# Nanobody variants against a nuclear transport factor 2 family protein

The target is a nuclear transport factor 2 family protein from Bacteroidota.

Target sequence: MKKEVEKDIEGIIEYCHQFAEYMLNKGKEYYPFGAQIKNDGELVGVGIENEETDFPESQKLIDGMTMEFEKLFAEGQIKAYVITYDVRIPINDLGEKSDAICMDITHAESDEKPRYYFTYSWNKNEELIFGQSFGMNR

Starting nanobody, numbered sequentially along the chain: EVKLVESGGGLVQPGGSLRLSCAASGFEFYLYTFGWYRQTPGKQRDLVADISILGGTNYGDSVKGRFTISRDNTKNTVYLQMNSLKPEDTAVYYCAASTARNPDKKYWGQGTQVTVSS

A model of the two together, with the target as the first chain:
């Protein structure tokens, strides 16, 4: 992975993790949201002001953002984008599951399509605790 | 509050090896870039090696091929494996952490002395 691509992806991860963490601390949940990097390098959040809607279906939000990002990306208006959403995933071979922040990232200068997971849980004092992170190509 | 604690320094003969550790706490470890820097008296801190949140590494020219930086996100620890040590590697070694979007705001440990002497 080129260093410039890596830097863009790391900035996206930092931005989206901070927003998801904020929303988890505020209300114990968050709706899917996104971010994009414009060609001048500006990182812009997408869907971050829609948390006041009455529980829209997460997949419809994801699909809508995906369609818009794919359009802007194909038109060359953005060089990277991310869809961030909540998942419950297995964390070992025993079938134990954890909540995780999931980020599906696309970058114009990379053929890789990474998906990153950041597990989280709540301790007995209801404090947010982040666990392990890992990634794969999708 | 960010806290970085280095360990593993000491006295070693030329050609020897040391492994430095940097234990980190007070933040989401996996969201930080980490680096090892070294400093001799009267000089500024020089980059030895760094490792990004995605695992990309960077090395100073004088240590490339001899030193290896690594991170273990399950133990919140960064390592510097130093092989083929030379007297010019003698310095205080510092662990540093920063975020990807604010790389100039670094958090520093207290340092660990490495002395390579024949």
């Amino acid at each position: 992975m080129k260093k410039e691509v890596e830097k863009d992806i790391e900035g996206i991860i930092e931005y989206c993790h901070q927003f998801a963490e904020y929303m988890l601390n505020k209300g114990k949940e968050y709706y899917p949201f996104g971010a994009q990097i414009k060609n001048d390098g500006e990182l812009v959040g997408v869907g971050i002001e829609n948390e006041e809607t009455d529980f829209p279906e997460s997949q419809k939000l994801i699909d809508g953002m995906t369609m818009e990002f794919e359009k802007l990306f194909a038109e060359g208006q953005i060089k990277a984008y991310v869809i961030t959403y909540d998942v419950r995933i297995p964390i070992n071979d025993l079938g134990e599951k954890s909540d995780a922040i999931c980020m599906d990232i696309t970058h114009a200068e990379s053929d890789e399509k990474p998906r990153y997971y950041f597990t989280y849980s709540w301790n007995k004092n209801e404090e947010l605790i982040f666990g392990q992170s890992f990634g794969m190509n999708r | 509050e960010v806290k970085l604690v280095e360990s593993g320094g000491g006295l070693v003969q030329p050609g020897g090896s040391l492994r430095l550790s940097c234990a980190a706490s007070g933040f989401e470890f996996y969201l930080y870039t980490f680096g090892w820097y070294r400093q001799t008296p009267g000089k500024q801190r020089d980059l030895v090696a760094d490792i990004s949140i995605l695992g990309g590494t960077n090395y100073g020219d004088s240590v490339k091929g001899r030193f290896t930086i690594s991170r273990d996100n399950t133990k919140n620890t960064v390592y510097l494996q130093m092989n083929s040590l030379k007297p010019e590697d003698t310095a205080v070694y510092y662990c540093a952490a920063s975020t990807a979007r604010n790389p100039d705001k670094k958090y520093w440990g207290q340092g660990t002395q490495v002395t390579v002497s024949s």

Every structure and binding outcome described here is a computational prediction, not a measurement.

## 1. Y30S and T99H

The mutant combining Y30S in CDR1 with T99H in CDR3 badly underperforms the starting design in silico. In the starting nanobody, Tyr30 hydrogen-bonds to target His17 and lies against His17, Phe118, Phe130 and Ser133, while Thr99 hydrogen-bonds to target Glu14. The mutant cannot be placed reliably on the target, so its contacts are unknown. Neither substitution can be blamed alone, and both are dropped.

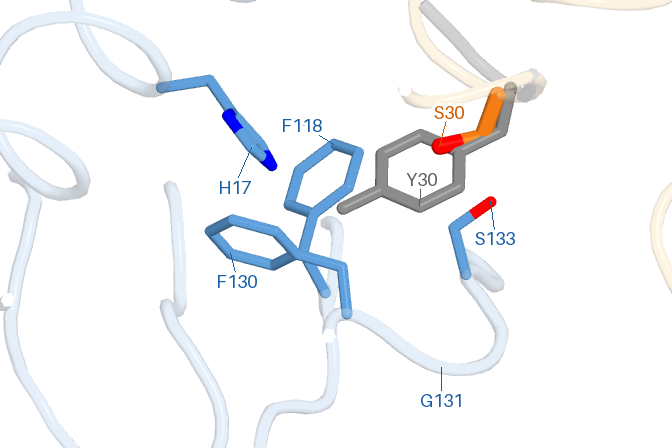
Y30S laid onto the earlier pose, with the old side chain gray, the new one orange and target residues, including His17, Phe118 and Phe130, blue. Each close-up shows one of several predicted models, with close polar atoms joined by dashes; the text goes by what most predictions agree on, which may be fewer bonds.

## 2. I53M

With I53M in CDR2, the nanobody is expected to be a much stronger binder, and it becomes the best design so far. Both residues rest against target Glu10 and hydrogen-bond to it through the backbone, but methionine also reaches target Ile13. Its longer, flexible side chain probably covers more of the helix's nonpolar surface. Elsewhere, binder Asn58 gains a hydrogen bond to target Lys3, and framework Thr74 leaves target Gln132.

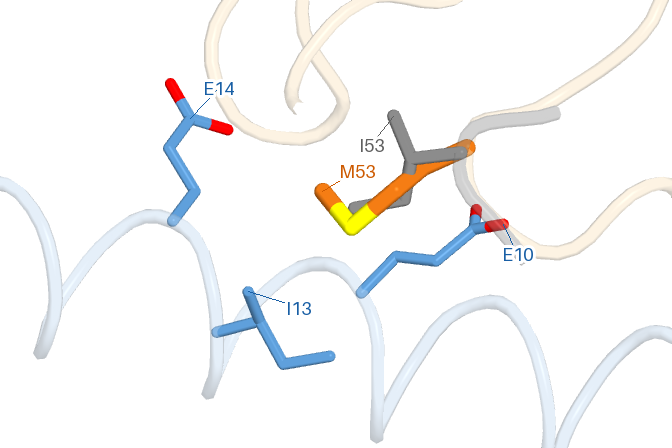
I53M beside target Glu10, Ile13 and Glu14.

## 3. R101L

R101L in CDR3 outperforms the best design so far in silico and is carried forward. Like arginine, leucine sits against target Gly11, Glu14 and Tyr15, with a backbone hydrogen bond to Glu14. These unchanged contacts do not explain the gain, though a compact hydrophobic side chain may suit a site where arginine forms no salt bridge.

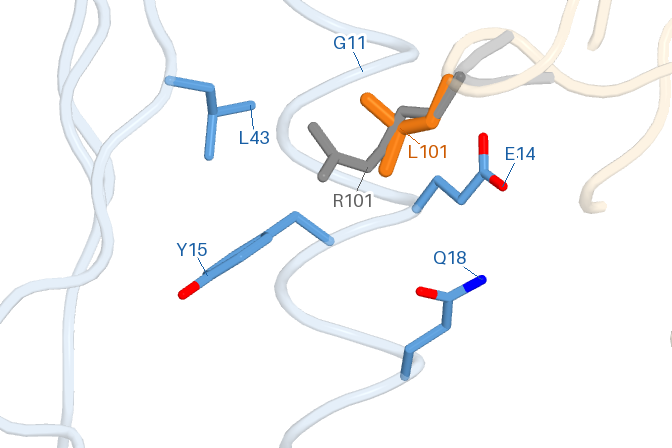
R101L with target Gly11, Glu14, Tyr15, Gln18 and Leu43.

## 4. T57F

Predicted binding is essentially unchanged by T57F in CDR2, which is not kept. Threonine only grazes target Lys3, whereas phenylalanine hydrogen-bonds to it through the backbone. The ring itself finds no packing partner, which may be why the added bulk brings nothing.

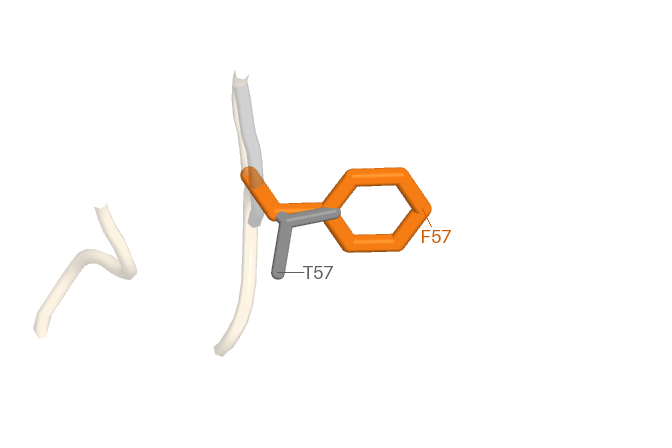
T57F, with no target residue close enough to draw.

## 5. Y30M and N58I

Together, Y30M and N58I are expected to give a much weaker binder, and neither is retained. Met30 stays against target His17 and Phe118 and meets Phe130, but loses the His17 hydrogen bond and the Ser133 contact. In CDR2, Ile58 replaces a hydrogen bond to target Lys3 with simple packing.

Other contacts shift too. Binder Leu54 trades target Glu6 and Ile9 for Ile13, binder Gly56 loses its backbone bond to Glu6, and binder Glu28 approaches the like-charged target Glu21. The cost cannot be divided between the two substitutions.

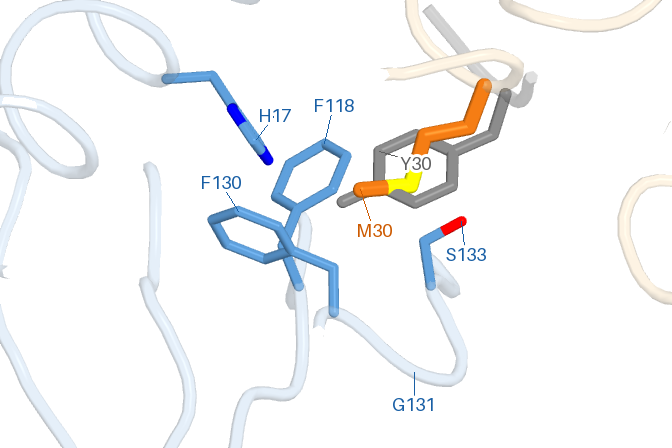
Y30M among target His17, Phe118, Phe130 and Ser133.

## 6. E28T and N58D

The mutant carrying E28T and N58D outperforms the best design so far in silico and takes its place. In CDR1, Glu28 lies against target Phe130, while Thr28 only brushes Phe130 and His17. Binder Asp58 gives up the asparagine's hydrogen bond to target Lys3 and remains in marginal contact.

Lighter contacts do not account for a gain, but charge might. Thr28 removes an acid that lies near target Glu21 in some models, and Asp58 places one near the positive Lys3. Either or both could matter.

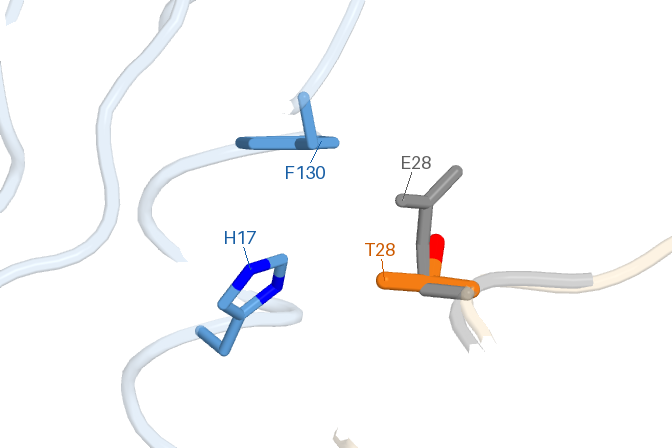
E28T near target His17 and Phe130.

## 7. L31V

L31V in CDR1 underperforms by a wide margin in silico, so leucine stays. Both side chains contact target His17. Binder Thr28 settles against target His17 and Phe130, while binder Gly56 loses its backbone bond to target Glu6. The shorter, branched valine may alter how the loops sit along the helix, although the local contact offers no clear explanation.

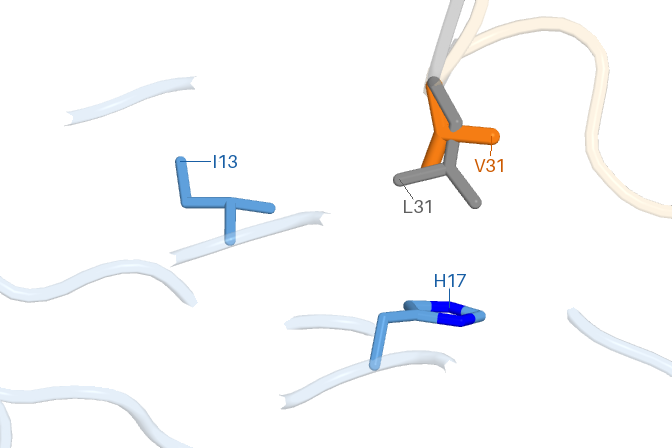
L31V next to target Ile13 and His17.

## 8. Y30L

A weaker binder is expected from Y30L, and it is set aside. Leucine keeps tyrosine's contacts with target Phe118 and Phe130 but loses Ser133 and His17, including the hydrogen bond. Binder Thr28 gains a hydrogen bond to target Glu21 and packing against Phe130 without making up the difference. Hydrophobic character alone seems insufficient at position 30.

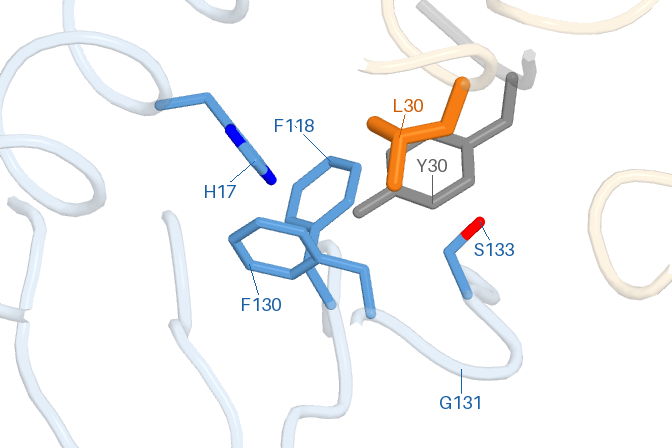
Y30L with target His17, Phe118, Phe130 and Ser133.

## 9. Y30I and T99R

Pairing Y30I with T99R gives a mutant that greatly underperforms in silico and is discarded. Of tyrosine's partners, Ile30 retains only target Phe118. Binder Arg99 turns threonine's hydrogen bond with target Glu14 into a salt bridge and also reaches Gln18. The losses at position 30 are a plausible cause, given Y30L, but arginine is not tested alone and may contribute.

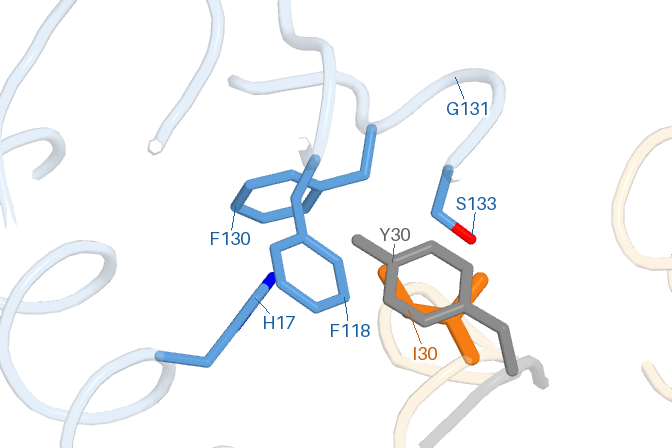
Y30I facing target His17, Phe118, Phe130 and Ser133.

## 10. G55K

G55K in CDR2 performs on a par with the best design so far in silico, and glycine remains. Glycine skims target Glu6, and lysine makes no lasting contact. A nearby acidic helix is apparently not enough to reward a positive charge here.

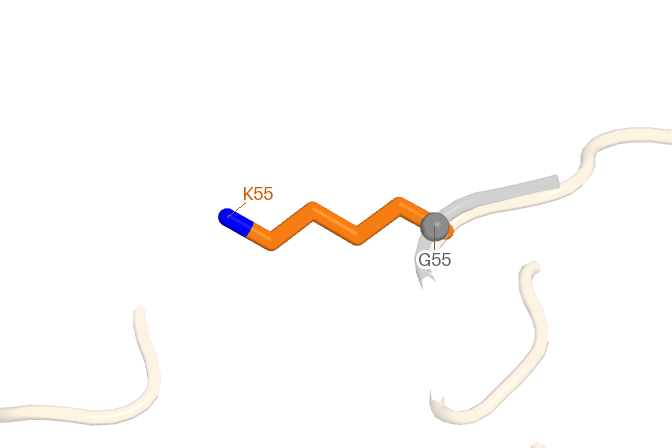
G55K, with no target residue within drawing range.

## 11. D58E

The D58E mutant is expected to bind about as well as the best design so far and is not adopted. The longer glutamate forms a salt bridge with target Lys3, which aspartate hardly reaches. Such a pair may gain little overall, because both flexible side chains must give up water and freedom of movement.

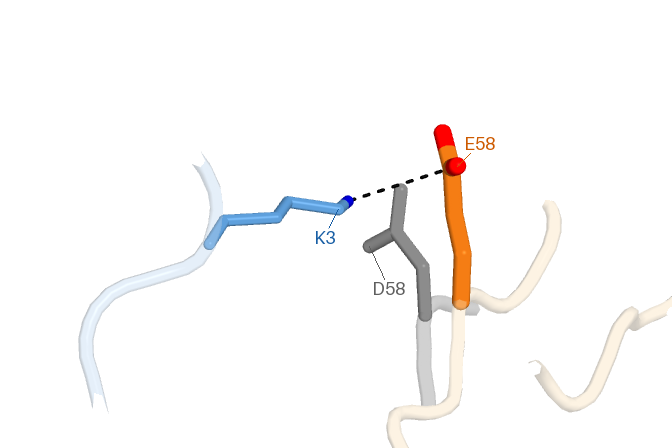
D58E beside target Lys3.

## 12. L54V and D58S

L54V with D58S is expected to make a far weaker binder, so both are rejected. Binder Leu54 fits against target Glu6, Ile9, Glu10 and Tyr116. Valine keeps the glutamate contacts and the backbone bond to Glu10 but loses Ile9 and Tyr116, and binder Tyr30 slips off target Phe130. Ser58, like aspartate, scarcely meets target Lys3. Lost hydrophobic reach at position 54 is the likelier cause, though no mutant isolates it.

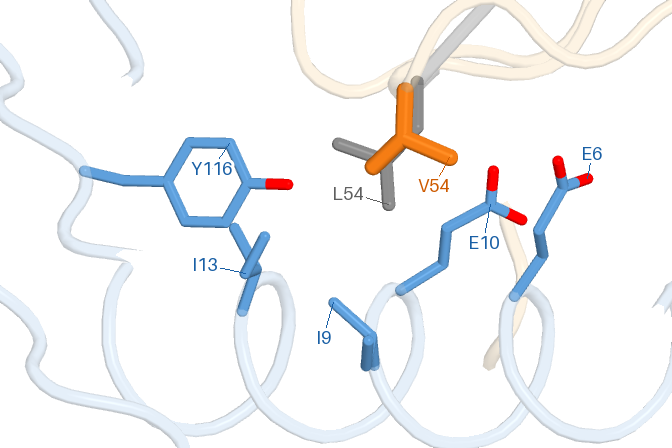
L54V among target Glu6, Ile9, Glu10, Ile13 and Tyr116.

## 13. S52R and T99G

In silico, S52R with T99G comes out roughly level with the best design so far, which stands. In CDR2, Ser52 hydrogen-bonds to target Glu6 and Glu10; arginine instead forms a salt bridge with Glu6 but approaches the positive target Lys3. Binder Gly99 loses threonine's hydrogen bond and packing with target Glu14. The effects may cancel, or each may be small.

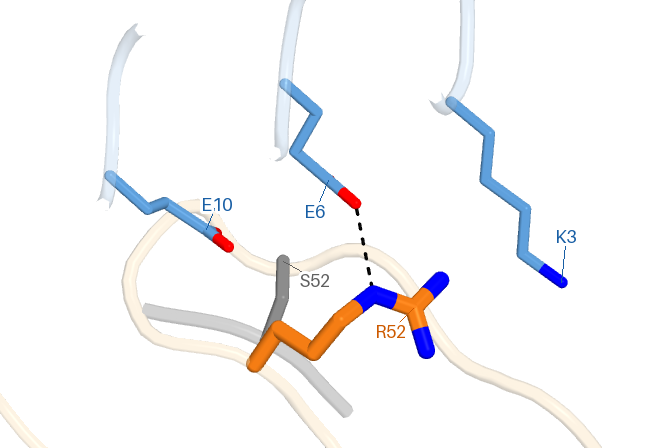
S52R with target Lys3, Glu6 and Glu10.

## 14. Y30D

Y30D underperforms the best design so far in silico and is not kept. Aspartate hydrogen-bonds to the side chain and backbone of target Ser133 but abandons His17, Phe118 and Phe130. Binder Leu31 picks up target Phe118, and binder Thr57 gains a backbone bond to target Lys3. These additions apparently cannot replace a ring lying against an aromatic patch.

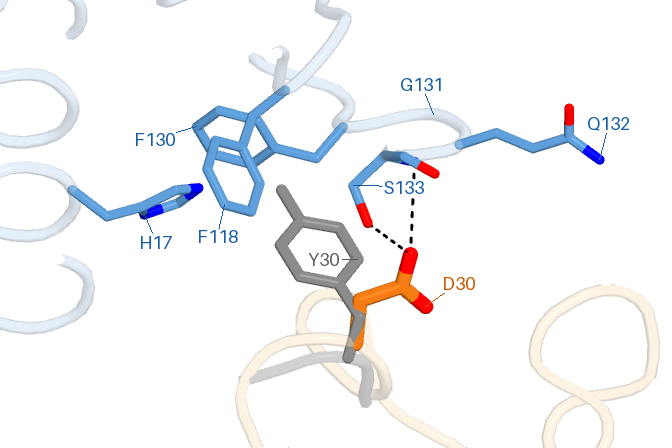
Y30D near target His17, Phe118, Phe130 and Ser133.

## 15. S52G

S52G makes no appreciable difference to predicted binding, and serine is retained. Glycine loses the hydrogen bonds to target Glu6 and Glu10, keeping only faint contact with Glu10. Those bonds seem to contribute little, perhaps because water serves the glutamates equally well.

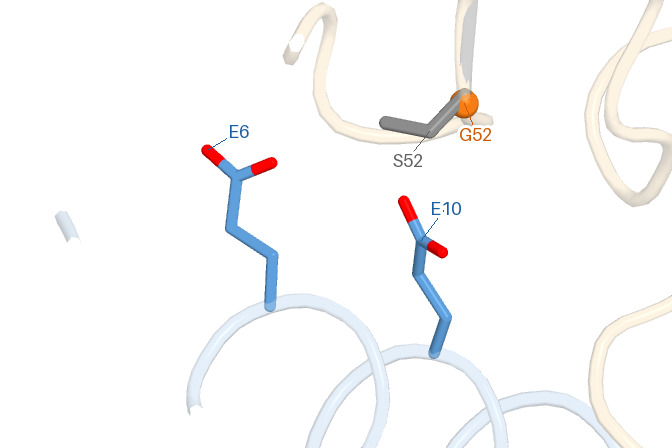
S52G beside target Glu6 and Glu10.

## 16. M53Y

The M53Y mutant is expected to be a much weaker binder, so methionine stays. Tyrosine still contacts target Glu10 and Ile13, but the backbone bond to Glu10 disappears, as does the bond from binder Ser52 to target Glu6. Since S52G is tolerated, the likelier problem is that the rigid ring displaces the CDR2 backbone.

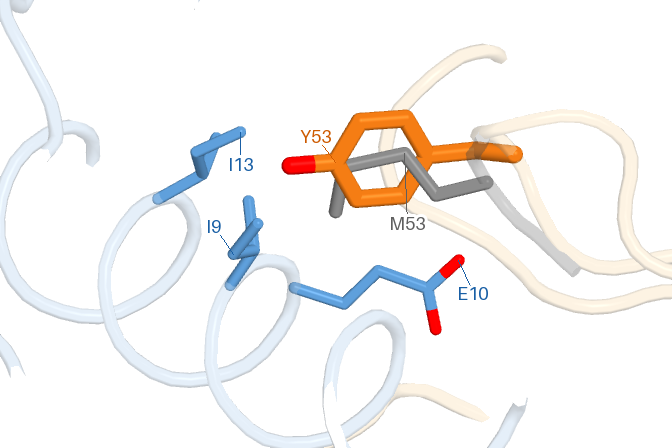
M53Y with target Ile9, Glu10 and Ile13.

## 17. T57W

T57W roughly matches the best design so far in silico and is left out. Tryptophan, like threonine, makes only glancing contact with target Lys3. As with T57F, there seems to be no surface here for a ring to cover.

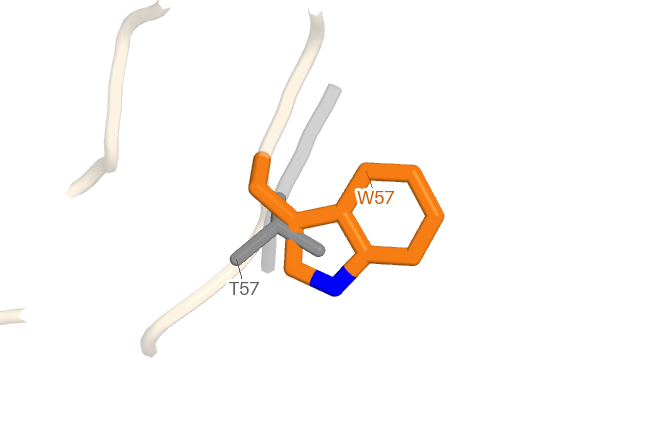
T57W, with no target residue near enough to show.

## The best design and what the target favors

The best design overall carries E28T, I53M, N58D and R101L. It is expected to be a much stronger binder than the start, and its interface is predicted with confidence.

Final sequence: EVKLVESGGGLVQPGGSLRLSCAASGFTFYLYTFGWYRQTPGKQRDLVADISMLGGTDYGDSVKGRFTISRDNTKNTVYLQMNSLKPEDTAVYYCAASTALNPDKKYWGQGTQVTVSS

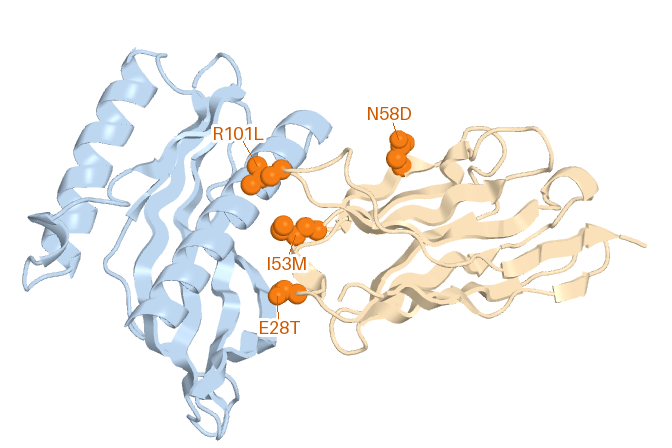
The final complex, with the target pale blue, the binder pale orange and side chains that differ from the start as orange spheres.

The predictions favor well-fitted nonpolar side chains along the target's acidic helix, with backbone hydrogen bonds to its glutamates. In CDR2, flexible Met53 reaches target Ile13 and Leu54 reaches target Ile9 and Tyr116. Both bond to target Glu10 through the backbone, as binder Gly56 does to Glu6. In CDR3, leucine is preferred to arginine at position 101, against target Gly11, Glu14 and Tyr15. In CDR1, Tyr30 supplies a ring for target Phe118 and Phe130 and a hydrogen bond to His17, with binder Leu31 alongside. Binder Thr28 and Asp58 are favored as a pair.

The predictions argue against replacing Tyr30, shortening Leu31 to valine or putting tyrosine at position 53, and probably against shortening Leu54. Binder positions 52, 55 and 57 tolerate the substitutions tried, but neither extra bulk or charge there nor a salt bridge from position 58 improves computed binding.